# Designing a minibinder against nuclear transport factor 2

The target is nuclear transport factor 2 from *Schizosaccharomyces pombe*, a protein that carries Ran into the nucleus. The site is a largely helical surface near its N terminus, where aromatic and aliphatic side chains lie among polar ones, bordered by strands and loops.

Target sequence: MADYNALATQFTQFYYQTFDSDRSQLSSLYREESMLSFEGAQLQGTKAIVEKLVSLPFQRVQHRISTLDAQPTGTTGSVIVMVTGELLLDEEQMAQRYSQVFHLVNNNGNYYVLNDLFRLNYG

Starting binder, 89 residues: SKKARKKFREFFKKFRENGLSEEEFKVYEKIFEKMEEVRKENGNSKKLSDEELDKLNEDLQKEAREAGLEIPPSFAKLAVRAMFFAIYN

A model of the two together, with the target as the first chain:
Amino acid sequence: MADYNALATQFTQFYYQTFDSDRSQLSSLYREESMLSFEGAQLQGTKAIVEKLVSLPFQRVQHRISTLDAQPTGTTGSVIVMVTGELLLDEEQMAQRYSQVFHLVNNNGNYYVLNDLFRLNYG
Amino acid sequence: SKKARKKFREFFKKFRENGLSEEEFKVYEKIFEKMEEVRKENGNSKKLSDEELDKLNEDLQKEAREAGLEIPPSFAKLAVRAMFFAIYN
């Protein structure tokens, strides 16, 4: 797939569907050099990142994508993705807005998340 | 089944609106048919074993290659998990 917009869109949709169904299954996307910034906390490595995601204090979550922007990061097929959207947690009636950035690195046709930045948007 | 096929089409509706090609969609449809067979053989289980998941992932990548398409292995793994959950759970 040479179209970085299509790549970013498919990744993000599969990522959130997996996150919302069973976020422990995301471990194969992160590597030892991967980093997650989650509300300012910095974590590195597959184990730390997935442990953080699994530990988040909700049982049900739904991501809703509002906007998605993507650009190639050089000439190797890697892509940076910026997402804005809404989170619906458990039985909350009001969604929380968020922003997230993924840096998808192309490793011989297979992609992994090298950088992952997540922020709730407070206003 | 009829219900599962409706959910399969709904799951991919946004993907198709956002650039998923007809060729890619047909590959996923073949994997959906294989999921139906696996589930029927296992008494309509709501879970896939790791072995079943790996086989479906291998099948997805094989079908993509036969169609002249490239689906990254990490995407294929996510796709199979997301599809199964959305369609049967």

All structures here are computed, and every effect on binding is judged from those models rather than measured. Each variant is made from, and compared with, the best design so far, called the parent.

## P72W, P73S and L78I

Placed together in the parent, P72W, P73S and L78I seem strongly unfavorable to predicted binding. In the parent, the two prolines at the entrance to helix 4 rest against target Y111 and N110, while binder L78 meets target F14, T18 and L29. The variant cannot be placed reliably on the target. Removing the prolines may loosen the backbone, but the three effects cannot be separated, and the parent stays.

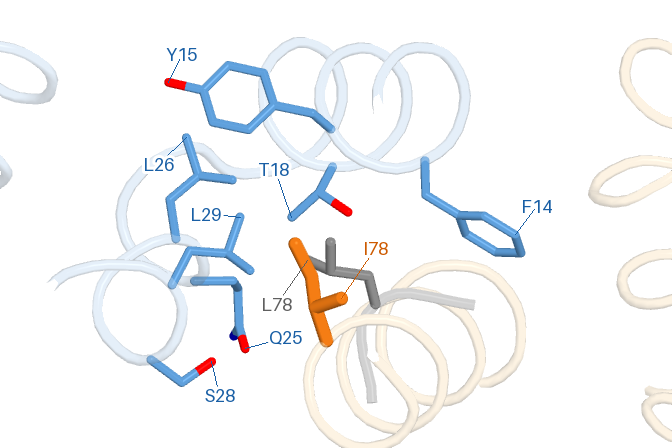
L78I near target F14, T18 and L29, with the old side chain gray, the new one orange and target residues blue. Dashes in these pictures mark polar contacts in a single prediction; only those that persist from model to model count as bonds in the text.

## S74K and R81Y

Benchmarked against the parent, the variant with S74K and R81Y ranks far lower for predicted binding. Both original helix 4 residues form hydrogen bonds, S74 with target N110 and the backbone of Y111, and R81 with target Q25. A long lysine and a rigid tyrosine may be unable to reproduce that geometry, though the modelled complex is too uncertain to tell. Neither is kept.

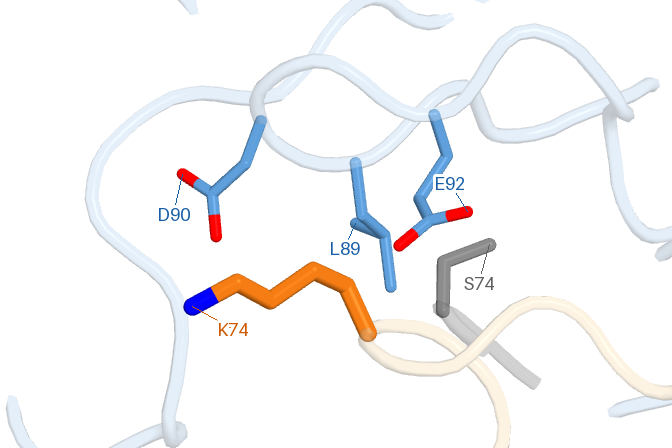
S74K near target L89, D90 and E92, with the old binder superimposed on the new pose.

## L78I

The predicted binding outcome for L78I alone, relative to the parent, is a loss. Isoleucine is as hydrophobic as leucine but branches closer to the backbone, which may fit poorly against target F14, T18 and L29. No dependable arrangement of the complex emerges to confirm this. Leucine remains.

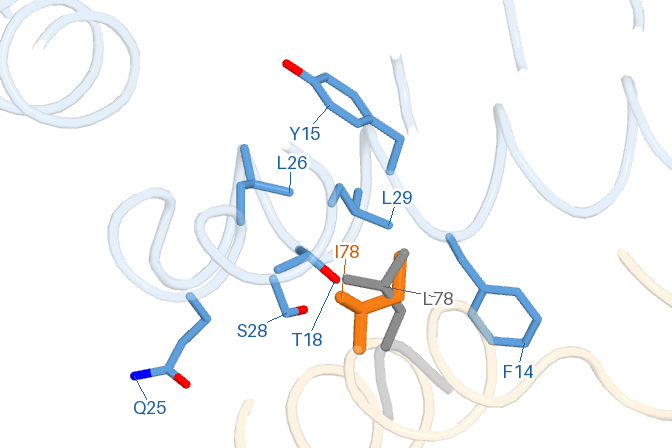
L78I among target F14, Y15, T18 and L29.

## P72K, A79V and R81L

The combination of P72K, A79V and R81L appears highly unfavorable to modelled binding. In the parent, P72 touches target Y111, A79 lies against target F14, and R81 hydrogen-bonds to target Q25. Leucine's side chain cannot form that bond, and valine may crowd the phenyl ring. With the variant's position unresolved, no single cause can be named, and all three are discarded.

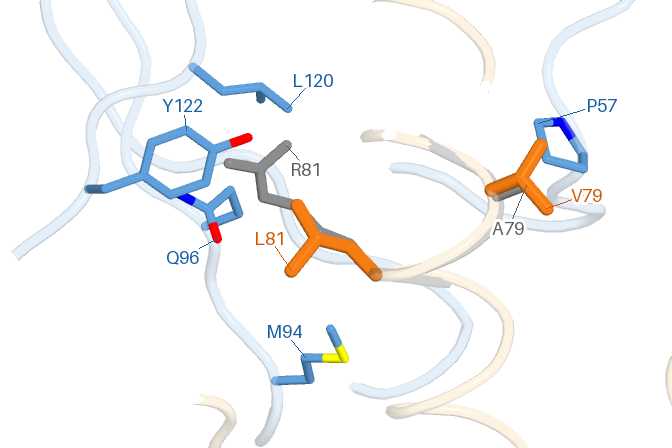
R81L and A79V with target P57, M94, Q96, L120 and Y122, the old binder overlaid on the new pose.

## F15M

Set against the parent, the F15M variant ranks far higher for predicted binding. The original phenylalanine in helix 1 lies across target Q10, Q13 and F14, and methionine keeps these partners while also reaching T9. Elsewhere, backbone hydrogen bonds appear from binder F11 to target Q13 and from binder N18 to target A6, and binder A82 meets target Q17. A slender, flexible chain probably follows the target helix more closely than a ring can. This variant becomes the parent.

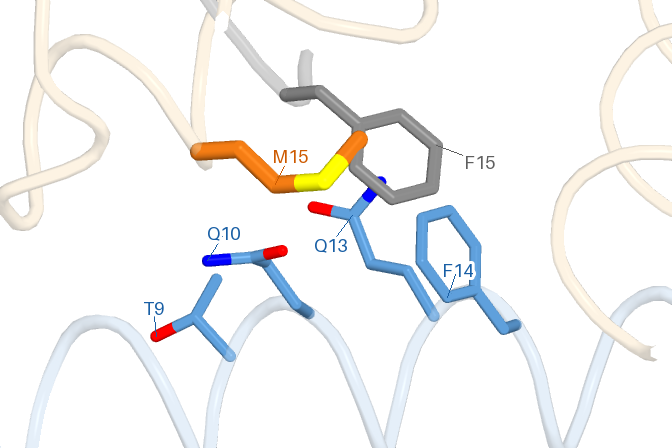
F15M against target T9, Q10, Q13 and F14.

## F11L, N18L and F75I

The computed binding outcome for F11L, N18L and F75I together is a slight gain over the parent. Binder residue 11 shifts from target Q13 and F14 to Q17. Binder L18 lacks the backbone bond to target A6, but keeps T9 and adds I65, a natural nonpolar partner. In helix 4, I75 holds target L7 and F11 while giving up Y111. Binder F12, K14 and Y28 also find new contacts. No substitution can be credited alone, and all three are carried forward.

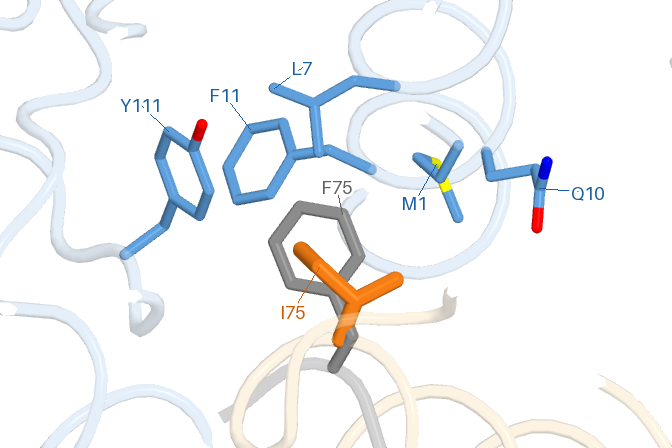
F75I near target L7, F11 and Y111.

## M15F, E41K and I75F

It seems that M15F, E41K and I75F, placed in the parent, are strongly unfavorable to predicted binding. Binder F15 keeps target Q13 and F14 but loses Q10, whereas binder F75 regains target Y111. Residue 41, in helix 2, has no persistent partner on the target in either form. The earlier F15M result makes the loss of methionine the likeliest cause, though it is not isolated here. The parent is retained.

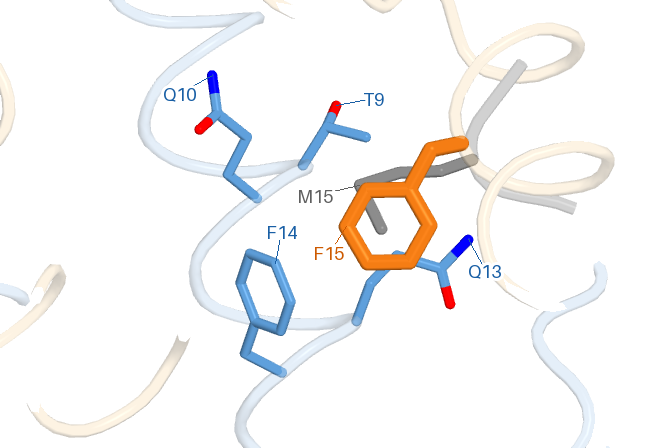
M15F beside target T9, Q10, Q13 and F14.

## F85L

Compared with the parent, the F85L variant ranks slightly higher for modelled binding. Near the end of helix 4, phenylalanine touches target S21, while leucine also reaches T18 and D22. The non-aromatic chain may settle more easily against this polar edge. Farther away, binder S74 trades a hydrogen bond to target N110 for simple packing. L85 joins the parent.

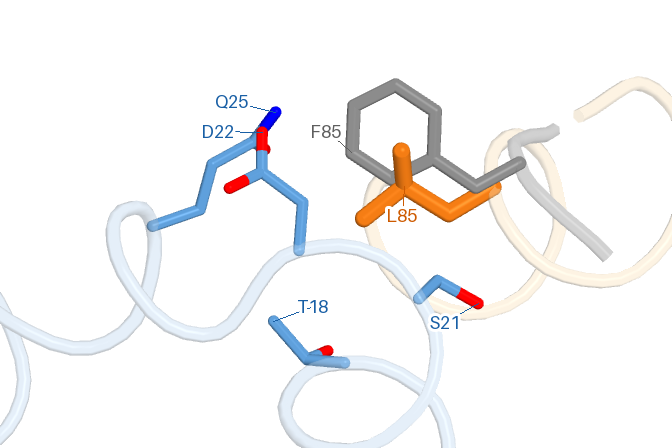
F85L near target T18, S21, D22 and Q25.

## L78I in the updated parent

With the updated parent as the point of comparison, L78I gives a loss in predicted binding. Isoleucine keeps target F14 and L29 but exchanges F11 for Y15, and binder M15 loses target T9 and Q10. Since the substitution fares worse in two backgrounds, this hydrophobic patch appears to select for shape as well as nonpolar character. Leucine stays.

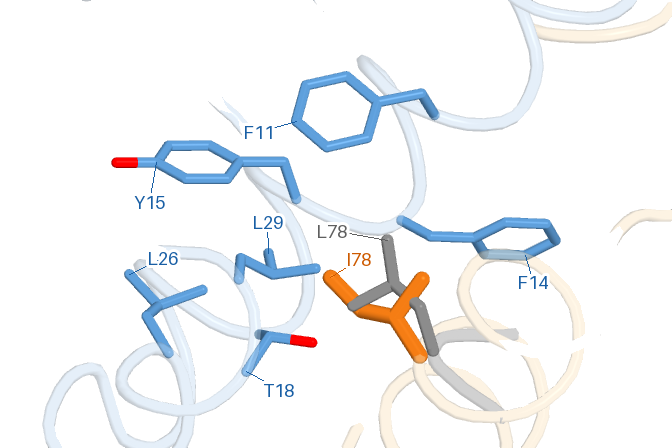
L78I among target F11, F14, Y15 and L29.

## K14Y and S74I

Introduced together, K14Y and S74I appear highly unfavorable to computed binding. Binder K14, in helix 1, hydrogen-bonds to the backbone of target I65, whereas tyrosine lies against Q13. Binder I74 touches target F11, L29, Y111 and Y112, but lacks serine's bond to the Y111 backbone. Binder L18 also loses target T9 and I65. The added nonpolar contact apparently cannot make up for these losses, and neither substitution is adopted.

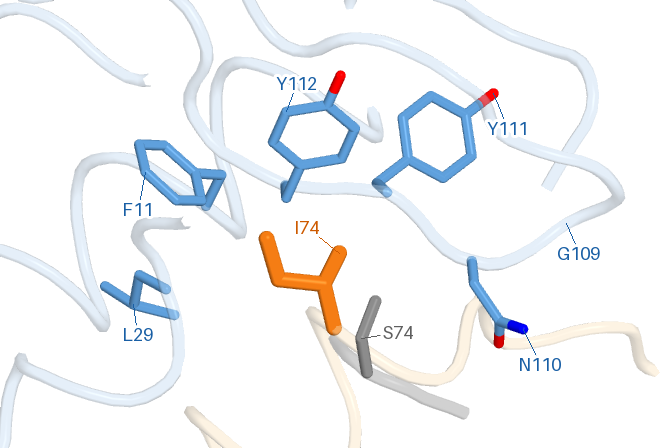
S74I near target F11, L29, N110, Y111 and Y112.

## L11H

Benchmarked against the parent, the L11H variant ranks far lower for predicted binding. Binder L11 rests on target Q17 and has a backbone hydrogen bond with Q13. Histidine touches target Q13, F14 and Q17 and bonds to Q17 instead, while binder E24 loses its bond to target Q10. These contacts do not explain so large a drop, although partly burying a polar ring may carry a cost. The parent keeps leucine.

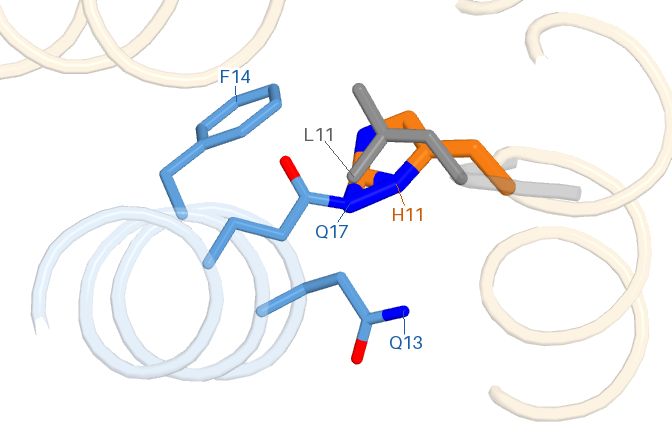
L11H against target Q13, F14 and Q17.

## L85K

The predicted binding outcome for L85K, relative to the parent, is a wash. Leucine sits against target T18, S21 and D22, whereas lysine only grazes S21, D22 and Q25. Close packing thus seems dispensable at this edge, where a flexible, charged chain may suit the polar surroundings. The parent is unchanged.

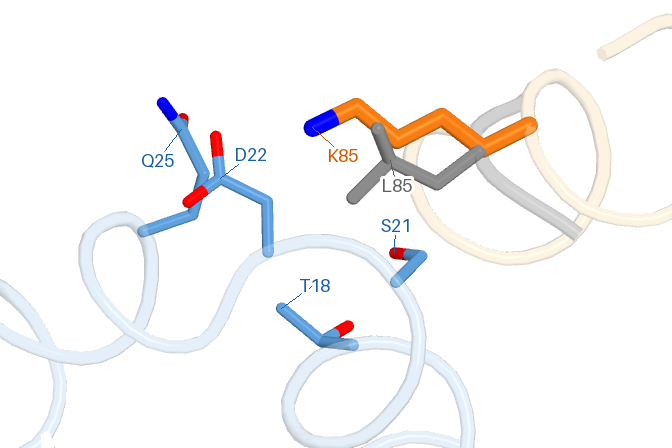
L85K beside target T18, S21, D22 and Q25.

## M15Y and L85Y

When placed in the parent, M15Y and L85Y seem strongly unfavorable to modelled binding. Rings replace the aliphatic chains that meet target T9, Q10, Q13 and F14 on one side and T18, S21 and D22 on the other, and no trustworthy complex results. This agrees with phenylalanine's poorer showing at both positions, but each tyrosine's share is unknown. Both are set aside.

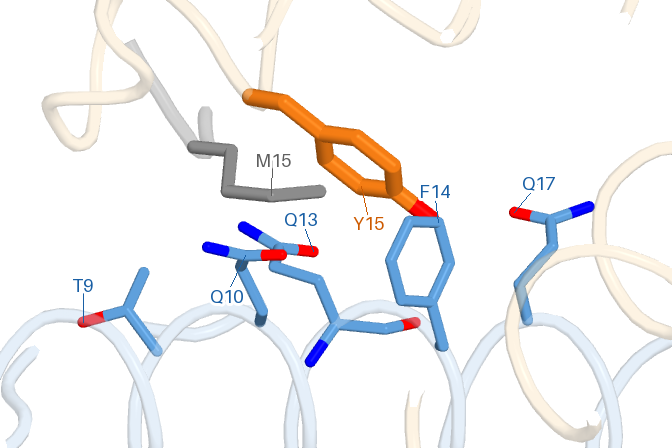
M15Y near target T9, Q10, Q13, F14 and Q17.

## L11F, M15F and I75F

The variant with L11F, M15F and I75F ranks below the parent for predicted binding. Binder F11 adds target F14, and binder F75 adds target L104 and Y111. However, binder F15 misses target T9, and binder K14 and L18 both lose target I65. The restored rings may gain local contact at the expense of how helix 1 sits as a whole. None is carried forward.

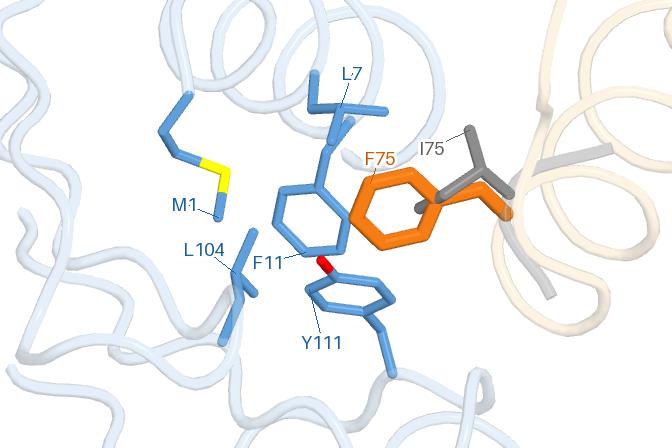
I75F among target L7, F11, L104 and Y111.

## E41K and K77E

The computed binding outcome for E41K with K77E is a gain over the parent. These positions, in helices 2 and 4, make no lasting contact with the target before or after, so the interface offers no direct explanation. The exchange preserves net charge and may improve how charge is distributed within the binder. The pair enters the parent together.

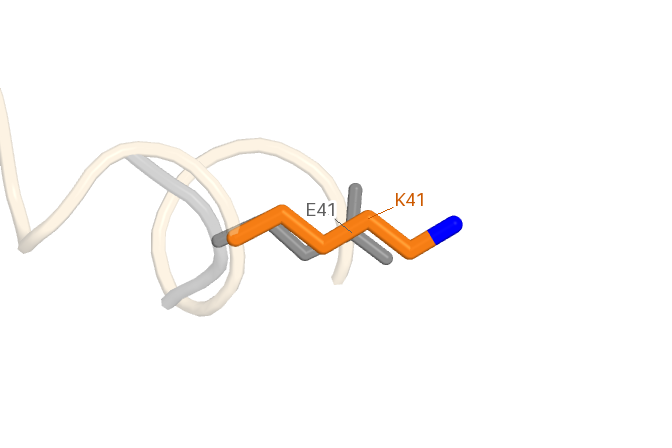
E41K on the binder, with no target residue close enough to be drawn.

## M15H

It seems that M15H, placed in the parent, is strongly unfavorable to predicted binding. Histidine hydrogen-bonds to target Q13 and still touches F14, but abandons T9 and Q10. Binder L11 loses its backbone bond with target Q13, and binder K14 leaves target I65. Like the other rings tried here, histidine probably cannot follow the surface as methionine does. The parent stands.

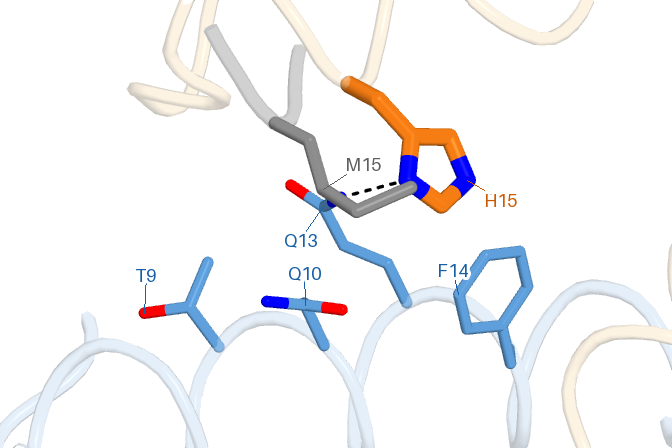
M15H against target T9, Q10, Q13 and F14.

## The final design

The best design carries F11L, F15M, N18L, E41K, F75I, K77E and F85L. It ranks far above the starting binder for predicted binding, and its interface is modelled with confidence.

Final sequence: SKKARKKFRELFKKMRELGLSEEEFKVYEKIFEKMEEVRKKNGNSKKLSDEELDKLNEDLQKEAREAGLEIPPSIAELAVRAMFLAIYN

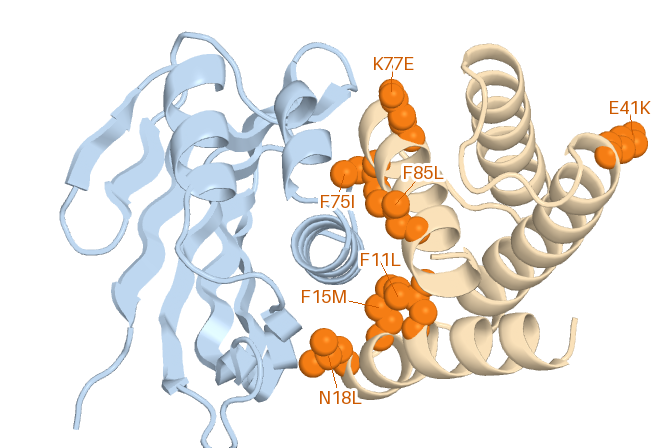
The whole final complex, with the target pale blue, the binder pale orange and side chains that differ from the start as orange spheres.

## What this target wants from a binder

In the models, binder helices 1 and 4 carry most of the interface, with F12, M15, L78, A79 and A82 gathered around target F14 and joined by Y28 from helix 2. The predictions most clearly favor flexible methionine at binder position 15 and leucine over isoleucine at 78. They also lean toward aliphatic residues at binder positions 11, 18 and 75, although that small gain belongs to the group.

Around this core, the favored designs keep hydrogen bonds from binder K14 and S74 to the target backbone at I65 and Y111, though neither binder residue is varied alone. Binder position 85 accepts leucine or lysine, and K41 with E77 is favored as a pair outside the contact surface.

The predictions argue against rings at binder position 15, histidine at 11 and, less certainly, bulky replacements for S74 or removal of the neighboring prolines. They tend to favor side chains that preserve the fit of the whole interface over those that add a local contact while displacing others.